# Fitting a Minibinder to a Cytochrome P460 Domain

How can a small helical protein grip a surface made largely of loops, where greasy side chains lie beside charged groups and exposed backbone? It must cover the hydrophobic parts while compensating polar groups for the water they lose. Our target is a cytochrome P460 domain-containing protein from Pseudomonadota.

Target sequence: MYKRHLVLVFAFLVPAGAIQAEPPFSGPEDVAFAGALWKAMEQSQLVGSNRFQSMPYQTPPPHGHMVEVLEGDISVDGRKDLVIVKKNFGKTKKETSQEIADNPDAFMTSITVMFKREAGYDEDNKNWFWAKYMPNGELMKNPKGMALAGRVAKGAKVACIACHSAAPGGDYVFIHDRYK

Starting 64-residue minibinder: MSAPARAVEREVRRRIREMKKEGEPSPYELNKLLVDILRTEDFKESGLTPNELFKMIMRVNAEE

This is the structural model for those sequences.
């Protein structure tokens, strides 16, 4: 008779109390860490109202939207490691690189961030913590209201794609001409 | 410029010359250089703002 233990013995049976672990993202620890991460990035002037200017570029077709990607090290909760910050620009893809570079605050739509967490955090995905923010630092949410912060398997692939596609050819000629 | 600001420009130029041995630096590589230099003691002592450093990097990249 499995009345009391169905909750804990469930492999392919029912028991309620031993069910699925929390989702890999949107937990209270994920949200708290995303907040600490934002503050550390602000202190390094990577995001927020005092952020420094950096070079935007156009992503490869078919999407073609403008981004700025910054890579560096920051300390979060006393531990220093790698951060990758991707700022996404443009609402319609009609904005030129020059228009965005001239007034990035008017065109920034979201900020995706990856931070390398400590050994043991998520070894199968190289310990990446992933978060997606509004430009003001509020976490974005999926349609179910879950905060986009935590262990997101797709986030590691997005970071690798961002690193590999940071140099999309000559479509950035306008930026170089602007600084001649 | 101050001596630390001159050291900043020398290092920016050195790094860009090294990158150009492999081809034109990408925007990503130039942004990484920016972040790296912002953290140096020479930059912190230079009196340069981060945006002045950004403009220096763009200028040096165009010159080299």
């Amino acid at each position: 008779m499995y009345k009391r233990h169905l909750v804990l013995v469930f492999a392919f049976l029912v028991p309620a109390g031993a069910i699925q672990a929390e989702p890999p993202f949107s937990g209270p620890e994920d949200v708290a860490f995303a907040g600490a991460l934002w503050k550390a990035m602000e202190q390094s002037q990577l995001v927020g109202s005092n952020r420094f200017q950096s070079m935007p570029y156009q992503t490869p077709p078919p999407h073609g939207h403008m981004v700025e990607v910054l890579e560096g090290d920051i300390s979060v909760d006393g531990r220093k490691d790698l951060v990758i910050v991707k700022k996404n620009f443009g609402k319609t893809k009609k904005e030129t690189s020059q228009e965005i570079a001239d007034n990035p605050d008017a065109f920034m739509t979201s900020i995706t961030v990856m931070f390398k967490r400590e050994a043991g955090y998520d070894e199968d995905n190289k310990n990446w913590f992933w978060a997606k923010y509004m430009p003001n630092g509020e976490l974005m949410k999926n349609p179910k209201g879950m905060a986009l912060a935590g262990r997101v398997a797709k986030g590691a692939k997005v970071a690798c794609i961002a690193c590999h596609s940071a140099a999309p050819g000559g479509d950035y000629v306008f930026i170089h001409d602007r600084y001649k | 410029m101050s001596a630390p600001a001159r050291a900043v420009e020398r290092e920016v130029r050195r790094r860009i010359r090294e990158m150009k041995k492999e081809g034109e630096p990408s925007p990503y590589e130039l942004n990484k250089l920016l972040v790296d230099i912002l953290r140096t003691e020479d930059f912190k002592e230079s009196g340069l703002t981060p945006n002045e450093l950004f403009k220096m990097i763009m200028r040096v990249n165009a010159e080299e």

Every structure and outcome here is computed, and none has been checked by experiment. Substitutions are always in the binder, and each variant is compared with the best design so far.

## 1. N31F/R59M

Does N31F/R59M bind more tightly or more loosely? Far more loosely, the prediction says. Binder Asn31, in helix 2, hydrogen-bonds to the backbone of target Met55 and Val69, which phenylalanine cannot do. Binder Arg59 has no lasting contact, so suspicion falls on position 31.

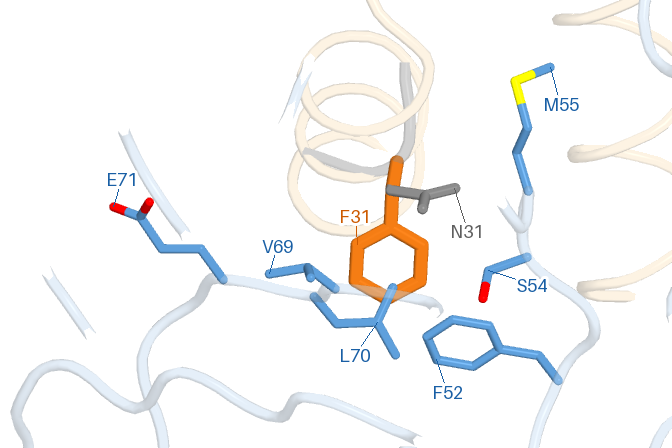
N31F overlaid on the earlier complex, with the old side chain gray, the new one orange, and target residues including Met55 and Val69 blue. Only one of the repeated predictions is pictured each time, with dashes for its possible hydrogen bonds; the discussion ignores those that don't recur across predictions.

## 2. N31Y/V35K/F54S

How does N31Y/V35K/F54S affect complex formation? It is predicted to be strongly disfavoured. Besides losing Asn31, the binder gives up Val35 against target Phe52 and Leu70, and Phe54 against target Met55. Lysine and serine probably suit those greasy neighbours poorly, though the effects cannot be separated.

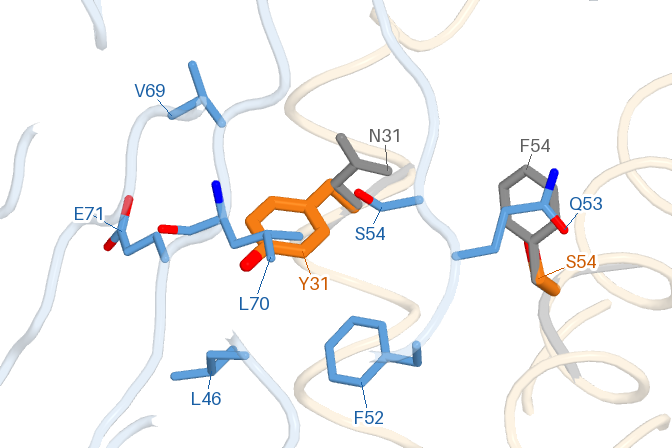
N31Y/F54S overlaid on the earlier complex, near target Phe52, Gln53 and Val69.

## 3. Y28R/R39Q/M58R

Does Y28R/R39Q/M58R lose affinity? Yes, predicted affinity falls sharply. Binder Tyr28 hydrogen-bonds to target Glu71, binder Arg39 to the backbone of target Asp73, and binder Met58 rests on target Met55 and Tyr179. The variant finds no reliable placement, and any of these changes could be responsible.

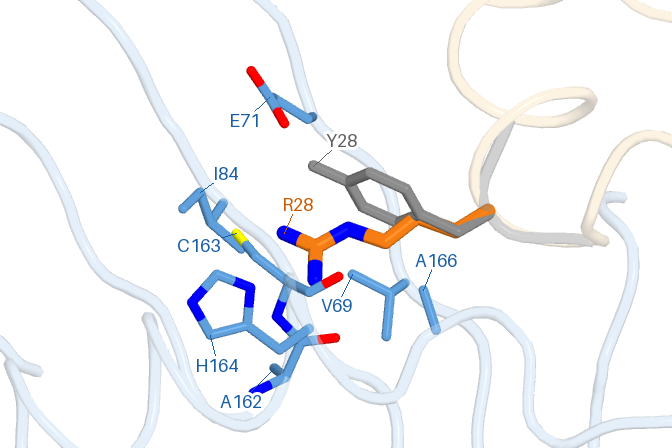
Y28R overlaid on the earlier complex, near target Val69, Glu71 and Ala166.

## 4. Y28N/N51D/N61G

Does binding get worse or better with Y28N/N51D/N61G? Much worse, by prediction. The binder loses the ring covering target Val69 and the Asn51 amide bonded to the backbone of target Gln53. Binder position 61 makes no regular contact, but glycine might loosen helix 4.

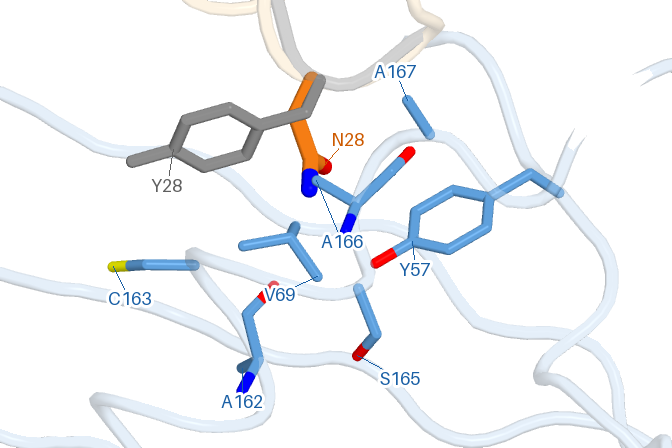
Y28N overlaid on the earlier complex, near target Tyr57, Val69 and Ala166.

## 5. L34Y

What does L34Y do to binding? It weakens modelled binding. Binder Leu34 lies against target Phe52 and Ser54. Tyrosine leaves Phe52, reaches target Ile175 and bonds to the backbone of target Gln53, with the binder sitting differently. The new hydrogen bond apparently cannot repay the disturbed fit.

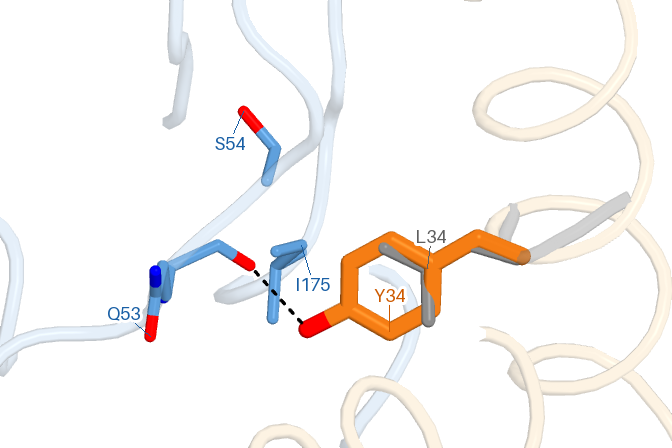
L34Y near target Gln53, Ser54 and Ile175, with the old binder overlaid on the new placement.

## 6. N51E

Should N51E go into affinity maturation? No, it is predicted to undermine binding severely. Binder Asn51 bonds to the backbone of target Gln53, whereas the variant has no convincing docking. Glutamate, like the earlier aspartate, cannot donate a hydrogen bond, suggesting that the neutral amide matters.

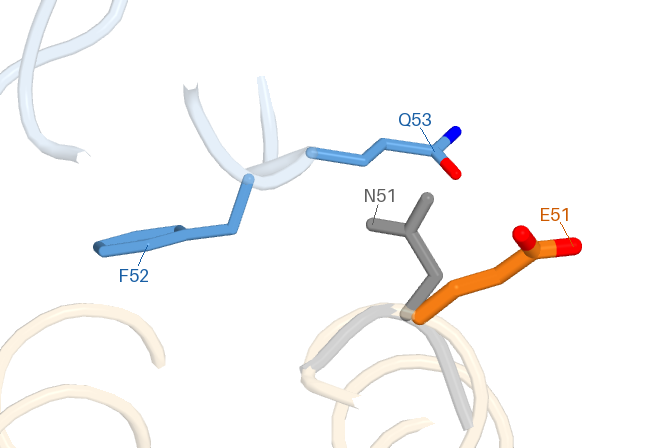
N51E overlaid on the earlier complex, beside target Phe52 and Gln53.

## 7. S26F/N31F/N61S

Is S26F/N31F/N61S a tighter or a looser binder? Far looser, as computed. Binder Ser26, in a loop, and Asn61 have no consistent target partners. The likeliest cause is again the loss of Asn31's backbone bonds, although that residue has not been changed alone.

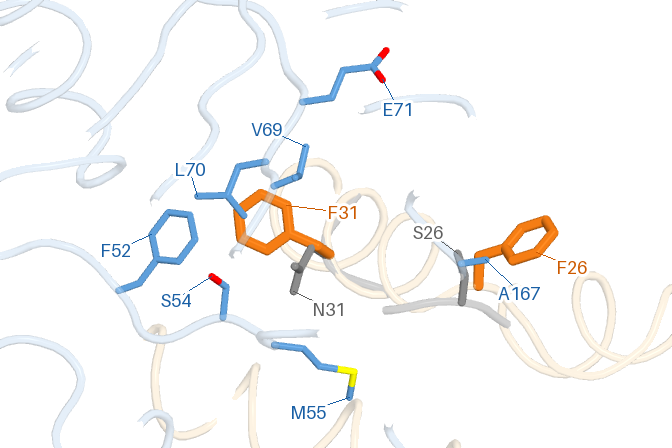
S26F/N31F overlaid on the earlier complex, near target Met55, Val69 and Ala167.

## 8. P27I/L38W

What would you expect of complex formation with P27I/L38W? It is predicted to be heavily disfavoured. Binder Pro27 nestles against target Met55, Tyr57 and Tyr172, while binder Leu38 meets target Phe52. Isoleucine may disturb the start of helix 2, or tryptophan may crowd Phe52.

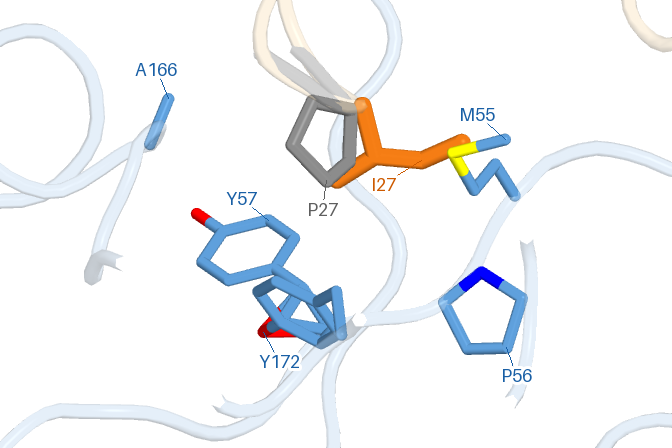
P27I overlaid on the earlier complex, near target Met55, Tyr57 and Tyr172.

## 9. R15L

Does R15L cost affinity? No, predicted affinity rises, and the substitution is carried forward. Neither side chain at this helix 1 position steadily touches the target, but the binder shifts and its Asn31 gains contact with target Ser54. The contacts offer no clear explanation.

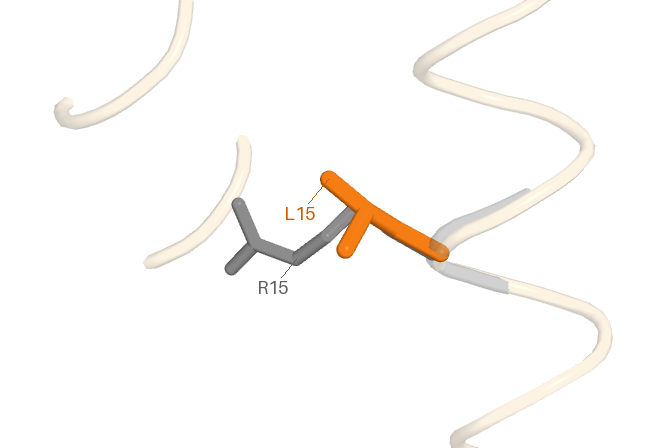
R15L, with the old binder overlaid on the new placement and no target residue close enough to draw.

## 10. E29Y/V35M

Is binding worse or better with E29Y/V35M? Better, the prediction says, and both substitutions stay. Binder Glu29 only grazes target Arg178, whereas tyrosine lies against it and bonds to its backbone. Binder Met35 keeps valine's contacts with target Phe52 and Leu70 and adds Leu46 and Glu71, plausibly filling the patch more completely. Either substitution could supply the gain.

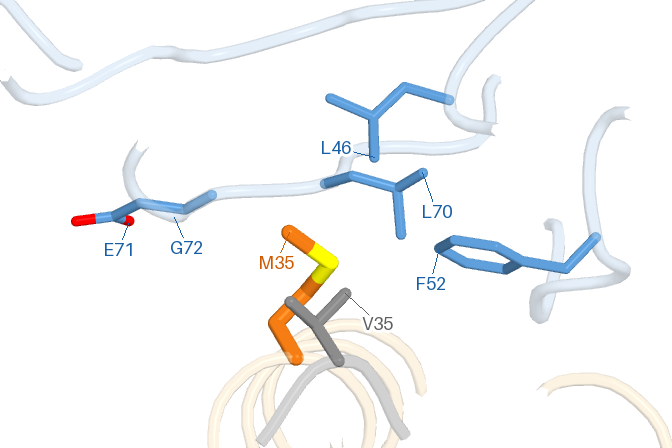
V35M among target Leu46, Phe52, Leu70 and Glu71.

## 11. Y29L/I37M/L38M

What happens to binding with Y29L/I37M/L38M? It is predicted to strengthen, and all three are kept. Binder position 29 trades target Arg178 for Ile175, position 37 now reaches target His176, and position 38 stays on target Phe52. The binder also shifts, bringing its Arg14, Glu18 and Met19 to target Tyr179. Recruiting helix 1 may explain the improvement.

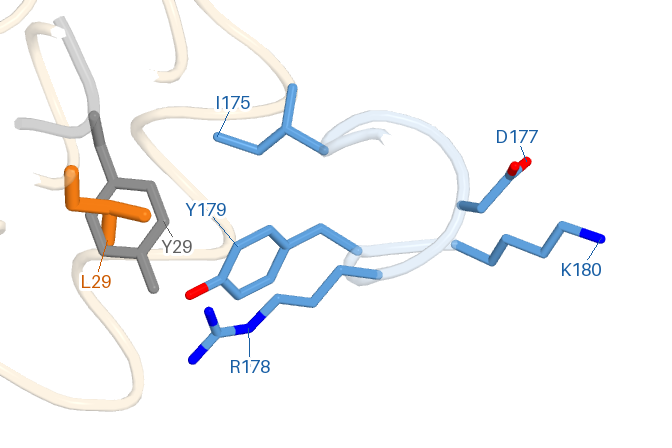
Y29L near target Ile175, Arg178 and Tyr179.

## 12. T49S

Does T49S deserve a place in affinity maturation? It is optional, since computed binding is about the same. Neither threonine nor serine in this binder loop holds onto the target, and Thr49 remains.

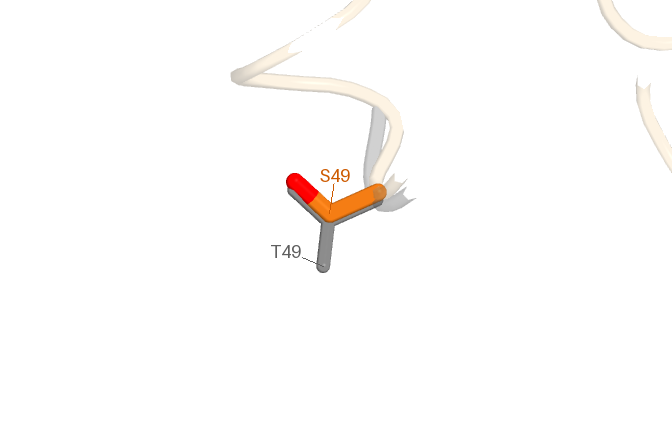
T49S, with no target residue near enough to show.

## 13. Y28R

Does Y28R alone tighten or loosen binding? It is predicted to loosen it. Binder Tyr28 contacts target Tyr57 and Val69 and hydrogen-bonds to Glu71. Arginine keeps Val69 and forms a salt bridge with Glu71 but loses Tyr57, while binder Arg14, Glu18 and Glu22 release target Tyr179. A charge pair seems a poor exchange for the ring, so tyrosine stays.

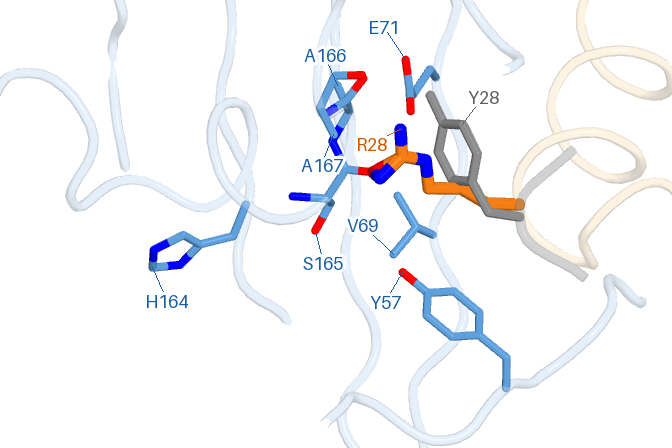
Y28R near target Tyr57, Val69 and Glu71.

## 14. R39Q/N61H

How does complex formation respond to R39Q/N61H? It is predicted to be favoured, and both are carried forward. Binder Arg39 by now forms a salt bridge with target Asp73 and leans on Phe174, while glutamine merely brushes that ring. Binder position 61 engages nothing consistently, before or after. These contacts do not explain the gain.

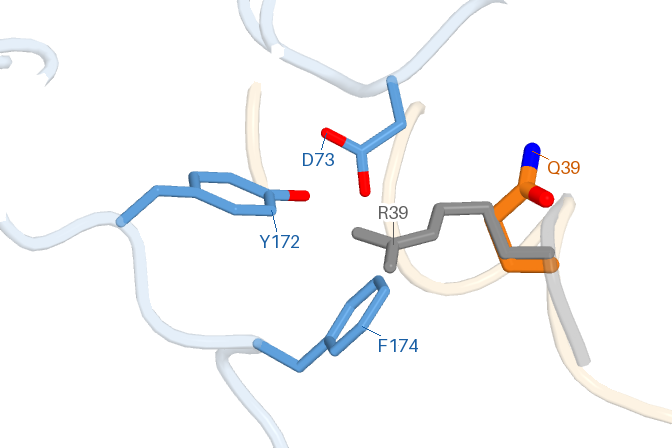
R39Q near target Asp73, Tyr172 and Phe174.

## 15. M19W/K55T

Does M19W/K55T lose affinity? No, predicted affinity is roughly preserved, though the pair is not adopted. The binder shifts, losing Met19's contacts with target Ile175 and Tyr179 and Lys55's faint touch on target Gln53. Those contacts may be dispensable, or offset by the shift.

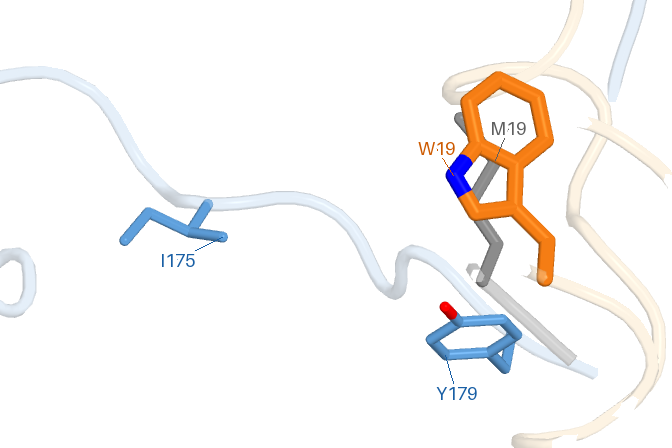
M19W near target Ile175 and Tyr179.

## 16. Y28R/T49S/K55E

Does Y28R/T49S/K55E make binding worse or better? Far worse, as modelled. Binder Arg28 again pairs with target Glu71, exchanging target Ser165 for Ile175, while binder Ser49 and Glu55 make no lasting contact. Y28R probably contributes, given its result alone, and the charge reversal at position 55 may deepen the loss.

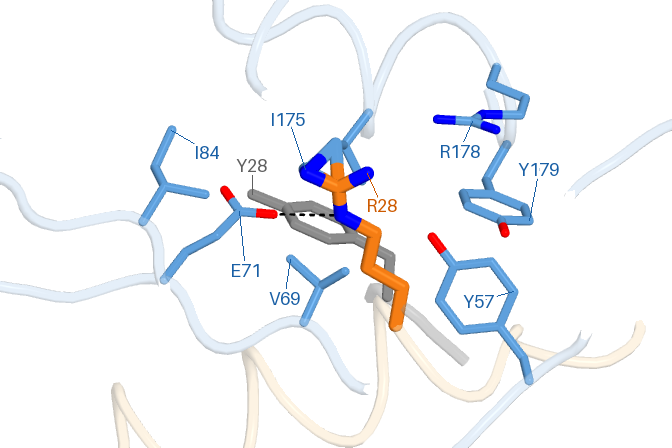
Y28R near target Val69, Glu71 and Ile175.

## What does this target want?

The best design overall is variant 14, which carries R15L/E29L/V35M/I37M/L38M/R39Q/N61H and is predicted to bind far better than the start.

Final sequence: MSAPARAVEREVRRLIREMKKEGEPSPYLLNKLLMDMMQTEDFKESGLTPNELFKMIMRVHAEE

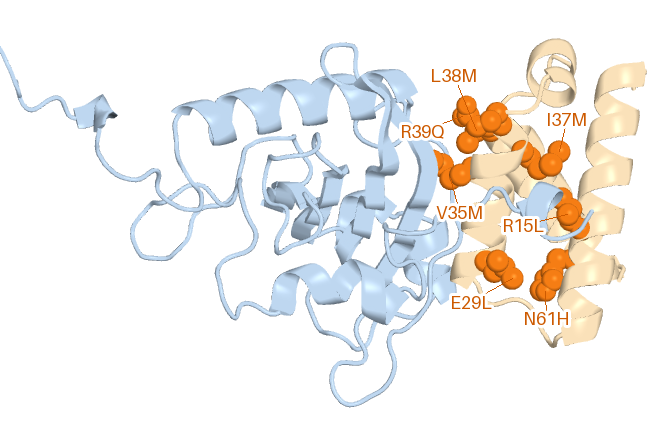
The final complex, with the target pale blue, the binder pale orange and side chains that differ from the start as orange spheres.

The predictions favour neutral amides at binder positions 31 and 51, where asparagines bond to the target's backbone, and tyrosine at 28, which both covers target Val69 and bonds to Glu71. Around them they favour hydrophobic side chains: binder Leu34, Met35 and Met38 on target Phe52, and binder Pro27, Leu30, Phe54 and Met58 on target Met55.

They also favour reaching the target's C-terminal stretch, with binder Leu29 on target Ile175, binder Leu15 ending up against target His176, and polar helix 1 residues bonding to target Tyr179.

They argue against glutamate at binder position 51, arginine at 28 and tyrosine at 34, each tested alone, and against aromatic rings at 31, tested only in combination. A new hydrogen bond or salt bridge does not guarantee better predicted binding when it costs existing packing.